# Minibinder swaps against a DUF6922 domain-containing protein

The target is a DUF6922 domain-containing protein from Ignavibacteriota.

Target sequence: MRTFTQEEKDLLSPVFWEIDIDKIDKSDFDSHKKYVIERILQYGMTEHVSWMLKNFSENDITDAVKSSRIIDRRTANYWSLHYGINKNEILCFTKQSEMSNSMF

Starting binder: MLSKELKKELKKELEELYKGMKAAYLEMLKIVKKFRNDDGSVDEDNPEFKEEMYAPHNKFLDYHFAYFEIEKILKADQ

Folding the sequences together gives this model.
Amino acid sequence: MRTFTQEEKDLLSPVFWEIDIDKIDKSDFDSHKKYVIERILQYGMTEHVSWMLKNFSENDITDAVKSSRIIDRRTANYWSLHYGINKNEILCFTKQSEMSNSMF
Amino acid sequence: MLSKELKKELKKELEELYKGMKAAYLEMLKIVKKFRNDDGSVDEDNPEFKEEMYAPHNKFLDYHFAYFEIEKILKADQ
């Protein structure tokens, strides 16, 4: 079972300001992958994105883009274009775009 | 194949984008510190927090997305 190292916690803590990173670290790395990915997509600096790409698969990342209820519309739009994800597969757009045509 | 001169210009642009991204990121962290509760948490649903974060977060995303597009161009040339 993989857990976060102290170096990883120090790297990630600036983008995890809403929760206690130690609570995430008490559980399985893979069980929190979606939340970790979402925070990095939305708020990650280049070093955070580089770490994400080394530690998670493209499928893990694209699944997070598709199913996230946390990332904003601009973030979802950028990463969906980056990975070639159809916007009708993205939860953020299907729920909100029923009331709006904005791609932000 | 990018020319040596164009690569130099794009690398210079990456440096400037990183500086802008970092500055916007630090603006966001100042707002986080301002709204941090005594237990260290932040209520991201607080409408005042959302209002203050809106502009610096959008600046951050502008720099962030531009940076990665240029980085992608440079990596593809290698």

All structures here are predictions, and each verdict on binding is computed from them rather than measured.

## Design 1: F to Y at position 60

F60, in the binder's second helix, rests against target Y43 and M45. With tyrosine, computed binding goes down, so the starting binder remains the incumbent. Y60 keeps both contacts and hydrogen-bonds to the backbone of target Y43 and G44. Those bonds may not repay the cost of burying a hydroxyl.

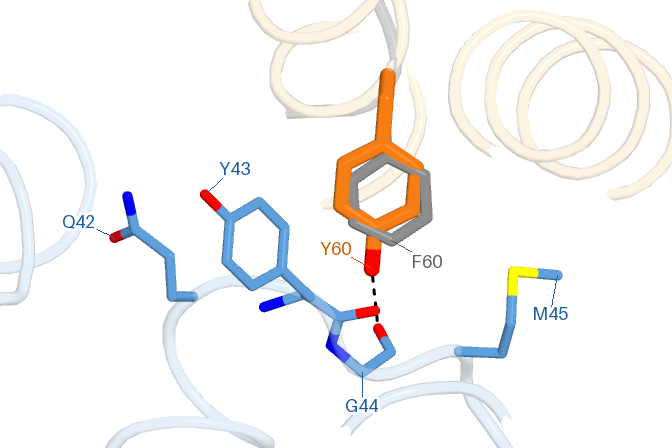
F to Y at position 60 beside target Y43, G44 and M45, with the old side chain gray, the new one orange and target residues blue. Only one of the repeated predictions is pictured each time, with dashes for its possible hydrogen bonds; the description keeps to bonds found in a majority of the models.

## Design 2: L to Q at position 29

In the binder's first helix, L29 touches target W17. Computed binding goes up with glutamine, making this design the incumbent. Q29 trades that contact for a hydrogen bond to the backbone of target P14, suggesting that a polar side chain suits this spot.

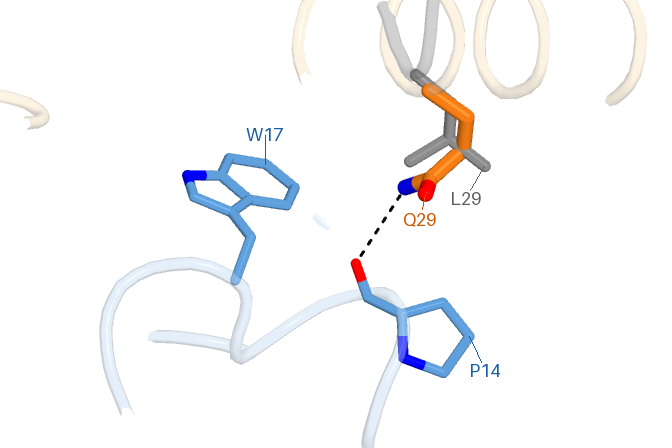
L to Q at position 29, with target P14 and W17.

## Design 3: Y to H at position 67

Y67, in the second helix, leans on target T46. Histidine sends computed binding up, and the new incumbent carries both Q29 and H67. The smaller ring still touches T46, while binder K72 gains a hydrogen bond to target H82 and binder E44 loses one to target W17. The helix may settle slightly differently.

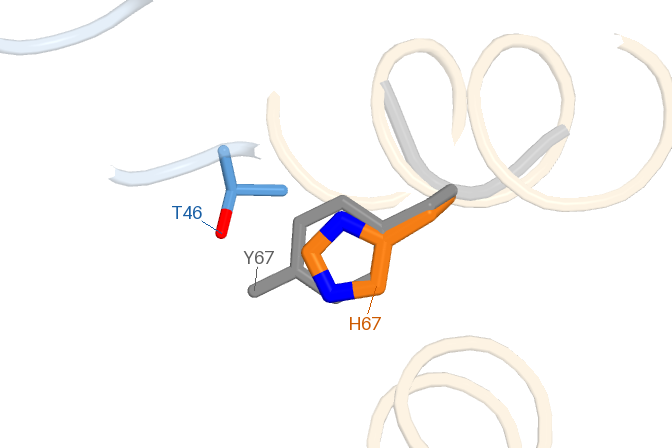
Y to H at position 67, with target T46.

## Design 4: Y to L at position 25

The first helix's Y25 lies against target M45 and H48. Computed binding goes down sharply, and leucine is rejected. L25 touches target V15, W17 and M45 but misses H48, and binder F49, E69 and K72 lose packing too. The long aromatic side chain probably helps seat the whole binder.

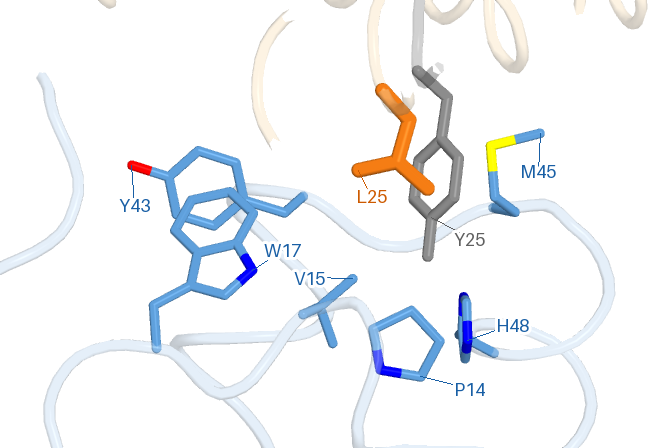
Y to L at position 25, with target V15, W17, M45 and H48.

## Design 5: V to I at position 42

V42, in the binder's loop, touches target W17 and shares a backbone-to-backbone hydrogen bond with it. Isoleucine leaves computed binding about level, so the incumbent stays. I42 only grazes W17, and binder F49 and M53 lose touch with it. New hydrogen bonds to W17 from binder R36 and E44 may compensate.

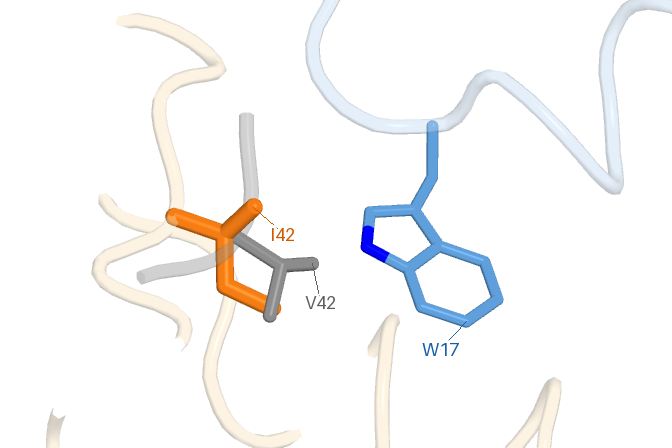
V to I at position 42, with target W17.

## Design 6: K to Y at position 72

Late in the second helix, K72 lies against target H82 and hydrogen-bonds to it. The swap takes computed binding down steeply and is dropped. Y72 keeps the contact without the bond, and binder Y18 loses its bond to target E47. A flexible lysine likely reaches H82 at a better angle than a rigid ring can.

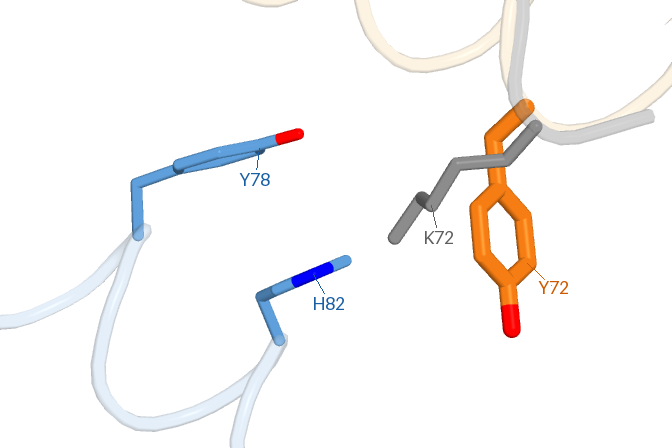
K to Y at position 72, with target Y78 and H82.

## Design 7: F to Y at position 65

F65, in the second helix, meets target Y78. Computed binding hardly moves, and the incumbent keeps phenylalanine. Y65 makes the same contact, so there seems to be room for a hydroxyl but no reward for it.

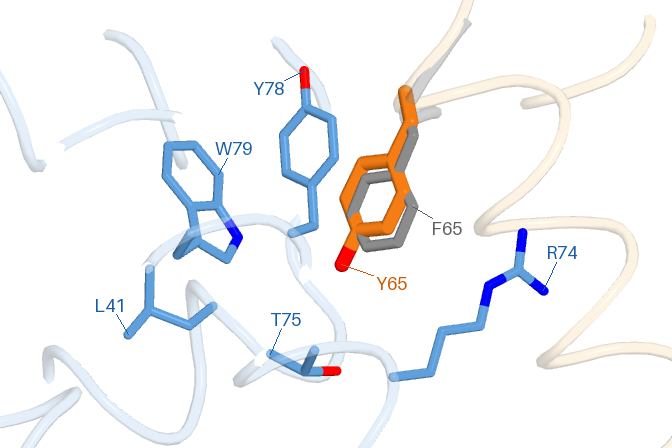
F to Y at position 65, with target R74, Y78 and W79.

## Design 8: F to K at position 65

Lysine now replaces the same ring next to target Y78. Computed binding goes a long way down, and F65 stays. K65 still touches Y78, but backbone hydrogen bonds from binder N58 to target R74 and from binder V42 to target W17 disappear. Since tyrosine is tolerated, the ring probably matters, and a positive charge near R74 may add a penalty.

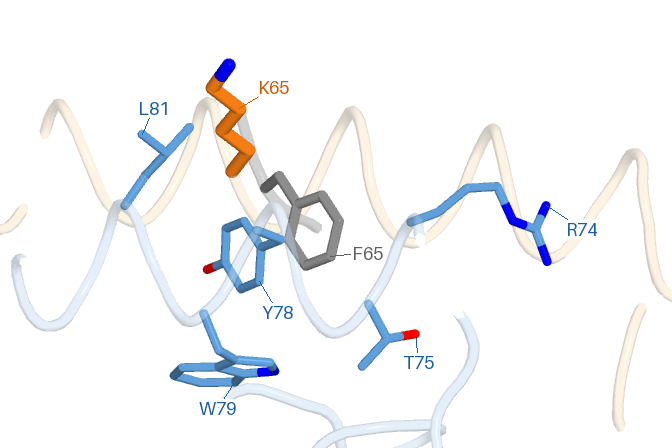
F to K at position 65, with target R74, Y78 and W79.

## Design 9: F to E at position 68

F68, in the second helix, nestles among target Y78, W79 and H82. With glutamate, computed binding goes down, leaving the incumbent in place. E68 reaches only W79. A short, charged side chain is likely a poor filler for this aromatic patch.

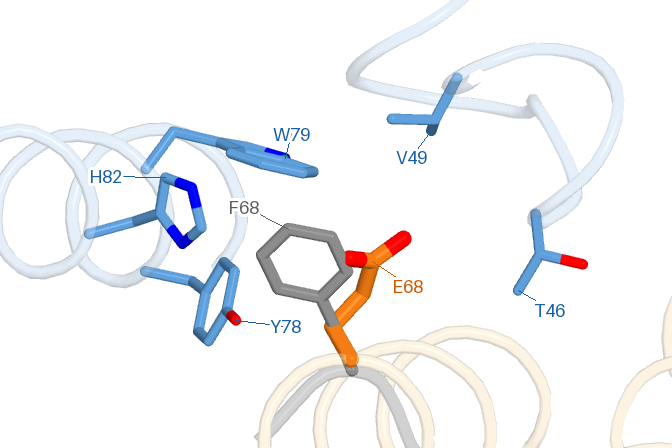
F to E at position 68, with target Y78, W79 and H82.

## Design 10: E to R at position 44

The binder's loop residue E44 forms a salt bridge with target R39 and touches target W17 and E18, despite sharing E18's charge. Reversing the charge brings computed binding down, so the swap is discarded. R44 touches target I70 and puts a positive charge near R39. The salt bridge apparently outweighs any repulsion from E18.

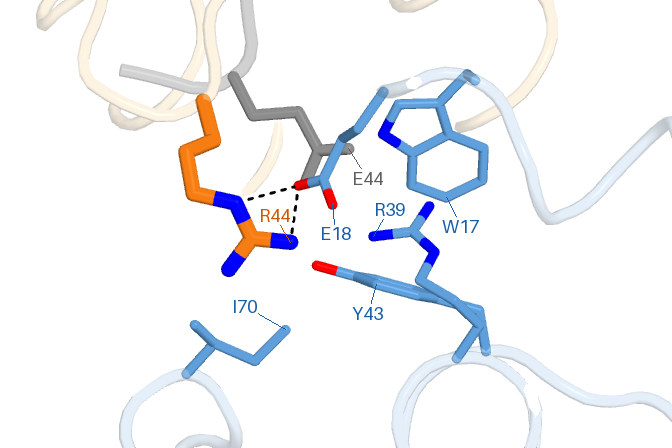
E to R at position 44, with target W17, E18, R39 and I70.

## Design 11: F to Y at position 60

This swap is now made alongside Q29 and H67, where binder F60 covers target Y43, G44 and M45. Computed binding goes down heavily, and phenylalanine is retained. Y60 hydrogen-bonds to the G44 backbone but loses M45. In both backgrounds, the hydroxyl seems to cost more than its bonding returns.

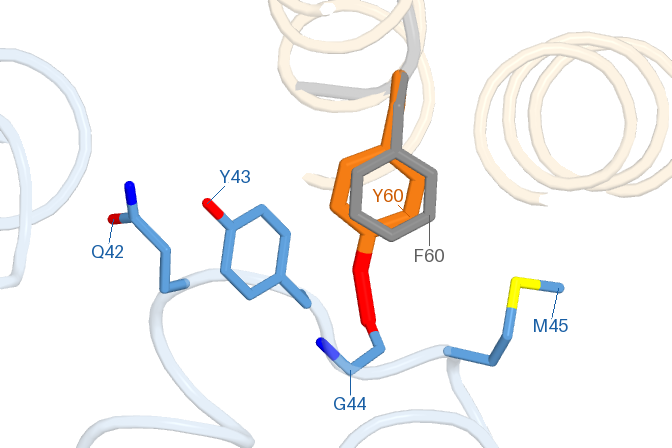
F to Y at position 60, with target Y43, G44 and M45.

## Design 12: E to A at position 69

From the second helix, E69 touches target Y78 and hydrogen-bonds to it. Alanine drives computed binding far down and is not kept. A69 makes no lasting contact, while binder H67 leaves target T46 and binder K72 loses its bond to target H82. The glutamate probably anchors this stretch of helix.

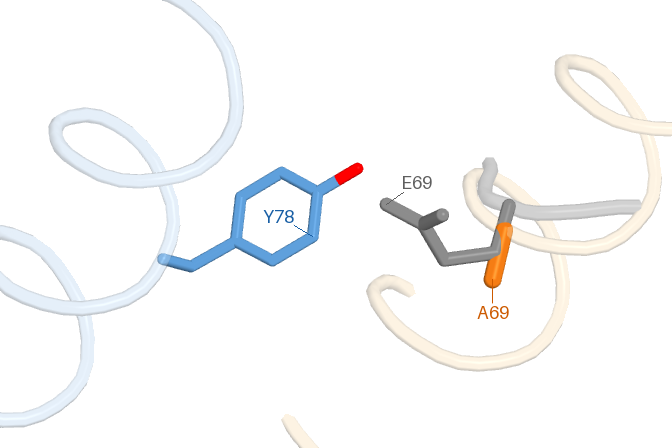
E to A at position 69, with target Y78.

## Design 13: F to I at position 49

F49, early in the second helix, sits against target W17. Computed binding goes down, and the incumbent holds. I49 has no consistent contact with the target, presumably because it lacks the ring's reach.

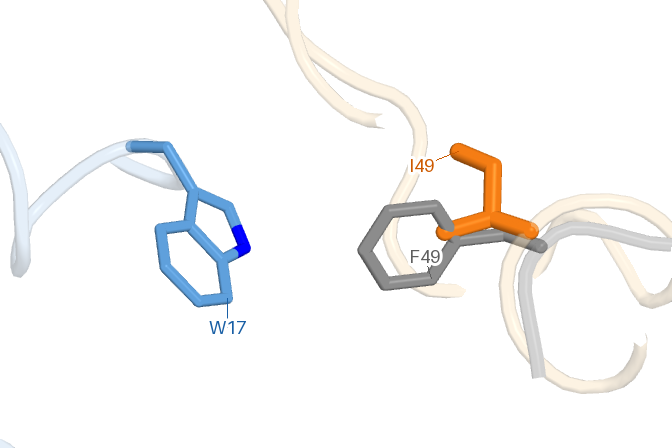
F to I at position 49, with target W17.

## Design 14: D to Q at position 62

Midway along the second helix, D62 forms a salt bridge with target R74. Glutamine moves computed binding down, so aspartate stays. Q62 merely brushes target Y78, and binder N58 loses its hydrogen bonds to R74, although binder Y54 picks up contact there. The negative charge likely holds the arginine in position for N58.

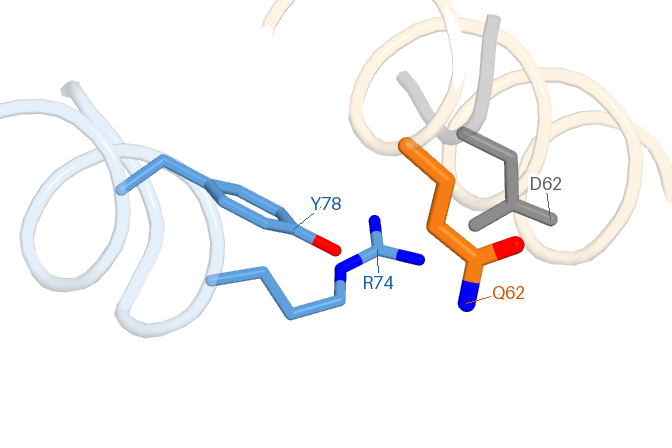
D to Q at position 62, with target R74 and Y78.

## Design 15: Y to F at position 18

In the first helix, Y18 touches target M45 and E47 and hydrogen-bonds to the latter. Without the hydroxyl, computed binding goes down, and the swap is set aside. F18 keeps only M45, and binder F60 slips off target G44 and M45. This hydroxyl appears useful because it has an acidic partner.

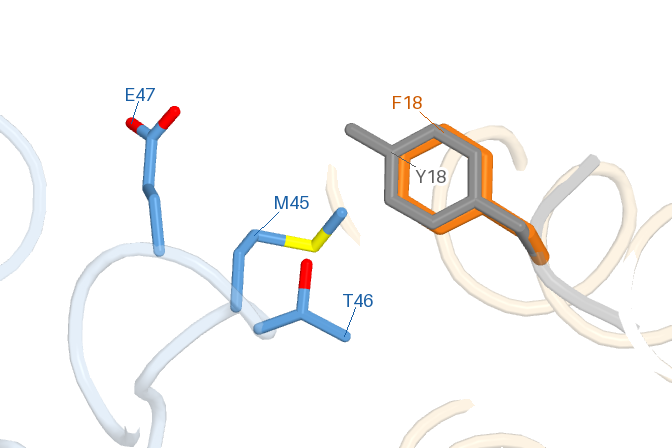
Y to F at position 18, with target M45 and E47.

## Design 16: K to F at position 22

K22, also in the first helix, runs alongside target M45. Computed binding goes down with phenylalanine, and the incumbent is unchanged. F22 still touches M45, while hydrogen bonds shift around target W17. The contacts offer no clear explanation.

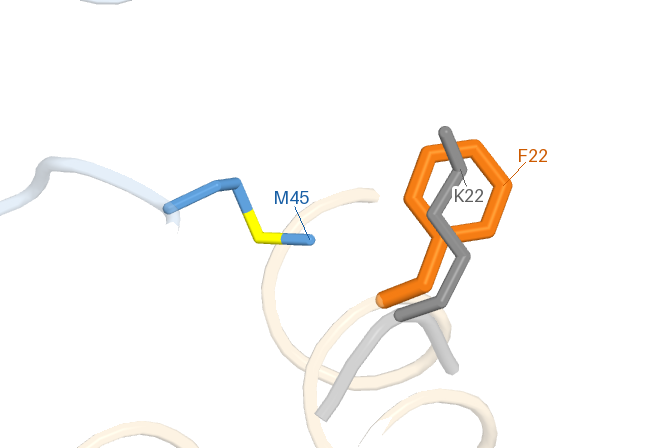
K to F at position 22, with target M45.

## Design 17: F to Y at position 49

This swap adds a hydroxyl to binder F49, the ring against target W17. Computed binding goes down by a wide margin, so F49 remains. Y49 hydrogen-bonds to W17 instead of lying against it, binder M53 loses contact with W17, and binder V42 loses its backbone bond there. Taken with the isoleucine result, this suggests the site needs both a ring's reach and a nonpolar tip.

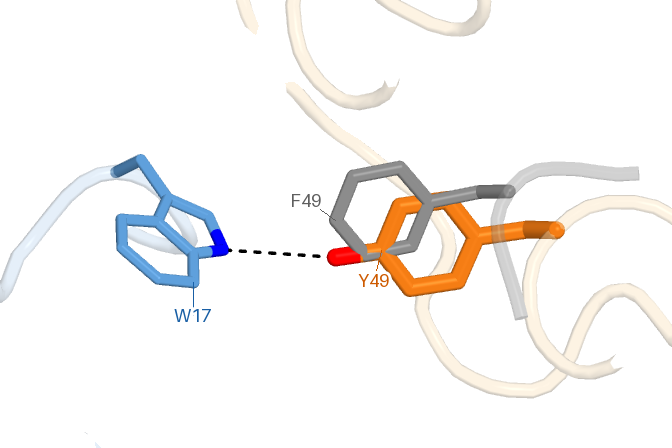
F to Y at position 49, with target W17.

## What the predictions favor

Design 3 is the best overall, carrying L to Q at position 29 and Y to H at position 67. Its computed binding is far above the starting binder's, and its interface is predicted with confidence.

Final binder: MLSKELKKELKKELEELYKGMKAAYLEMQKIVKKFRNDDGSVDEDNPEFKEEMYAPHNKFLDYHFAHFEIEKILKADQ

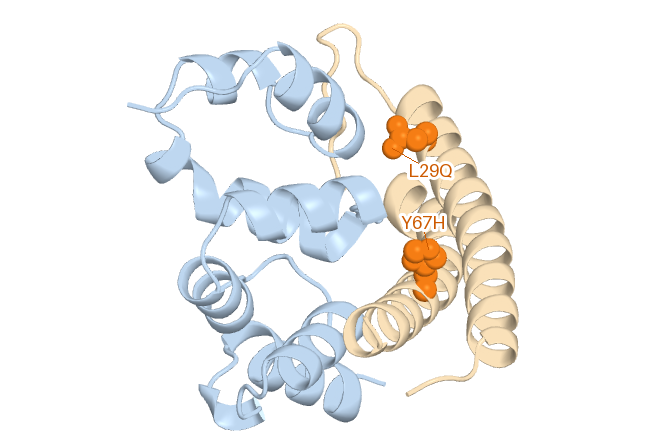
The final complex, with the target pale blue, the binder pale orange and the side chains changed from the start as orange spheres.

The predictions favor aromatic binder side chains at the main packing sites: F49 against target W17, F60 across target Y43 to M45, Y25 by target M45 and H48, and F68 among target Y78, W79 and H82. Binder position 65 accepts either phenylalanine or tyrosine against target Y78.

Around these, they favor polar groups with specific partners. Binder E44 and D62 pair with target R39 and R74, while binder Y18, Q29, E69 and K72 hydrogen-bond to target E47, the P14 backbone, Y78 and H82, respectively. Histidine is preferred to tyrosine at binder position 67, beside target T46.

The changes to avoid in the binder are hydroxyls on the rings at 49 and 60, nonaromatic replacements at 25, 49, 65 and 68, bulky rings in place of the lysines at 22 and 72, and loss of the acids at 44, 62 and 69. In these models, a new hydrogen bond is no guarantee of a gain, especially where it displaces good packing.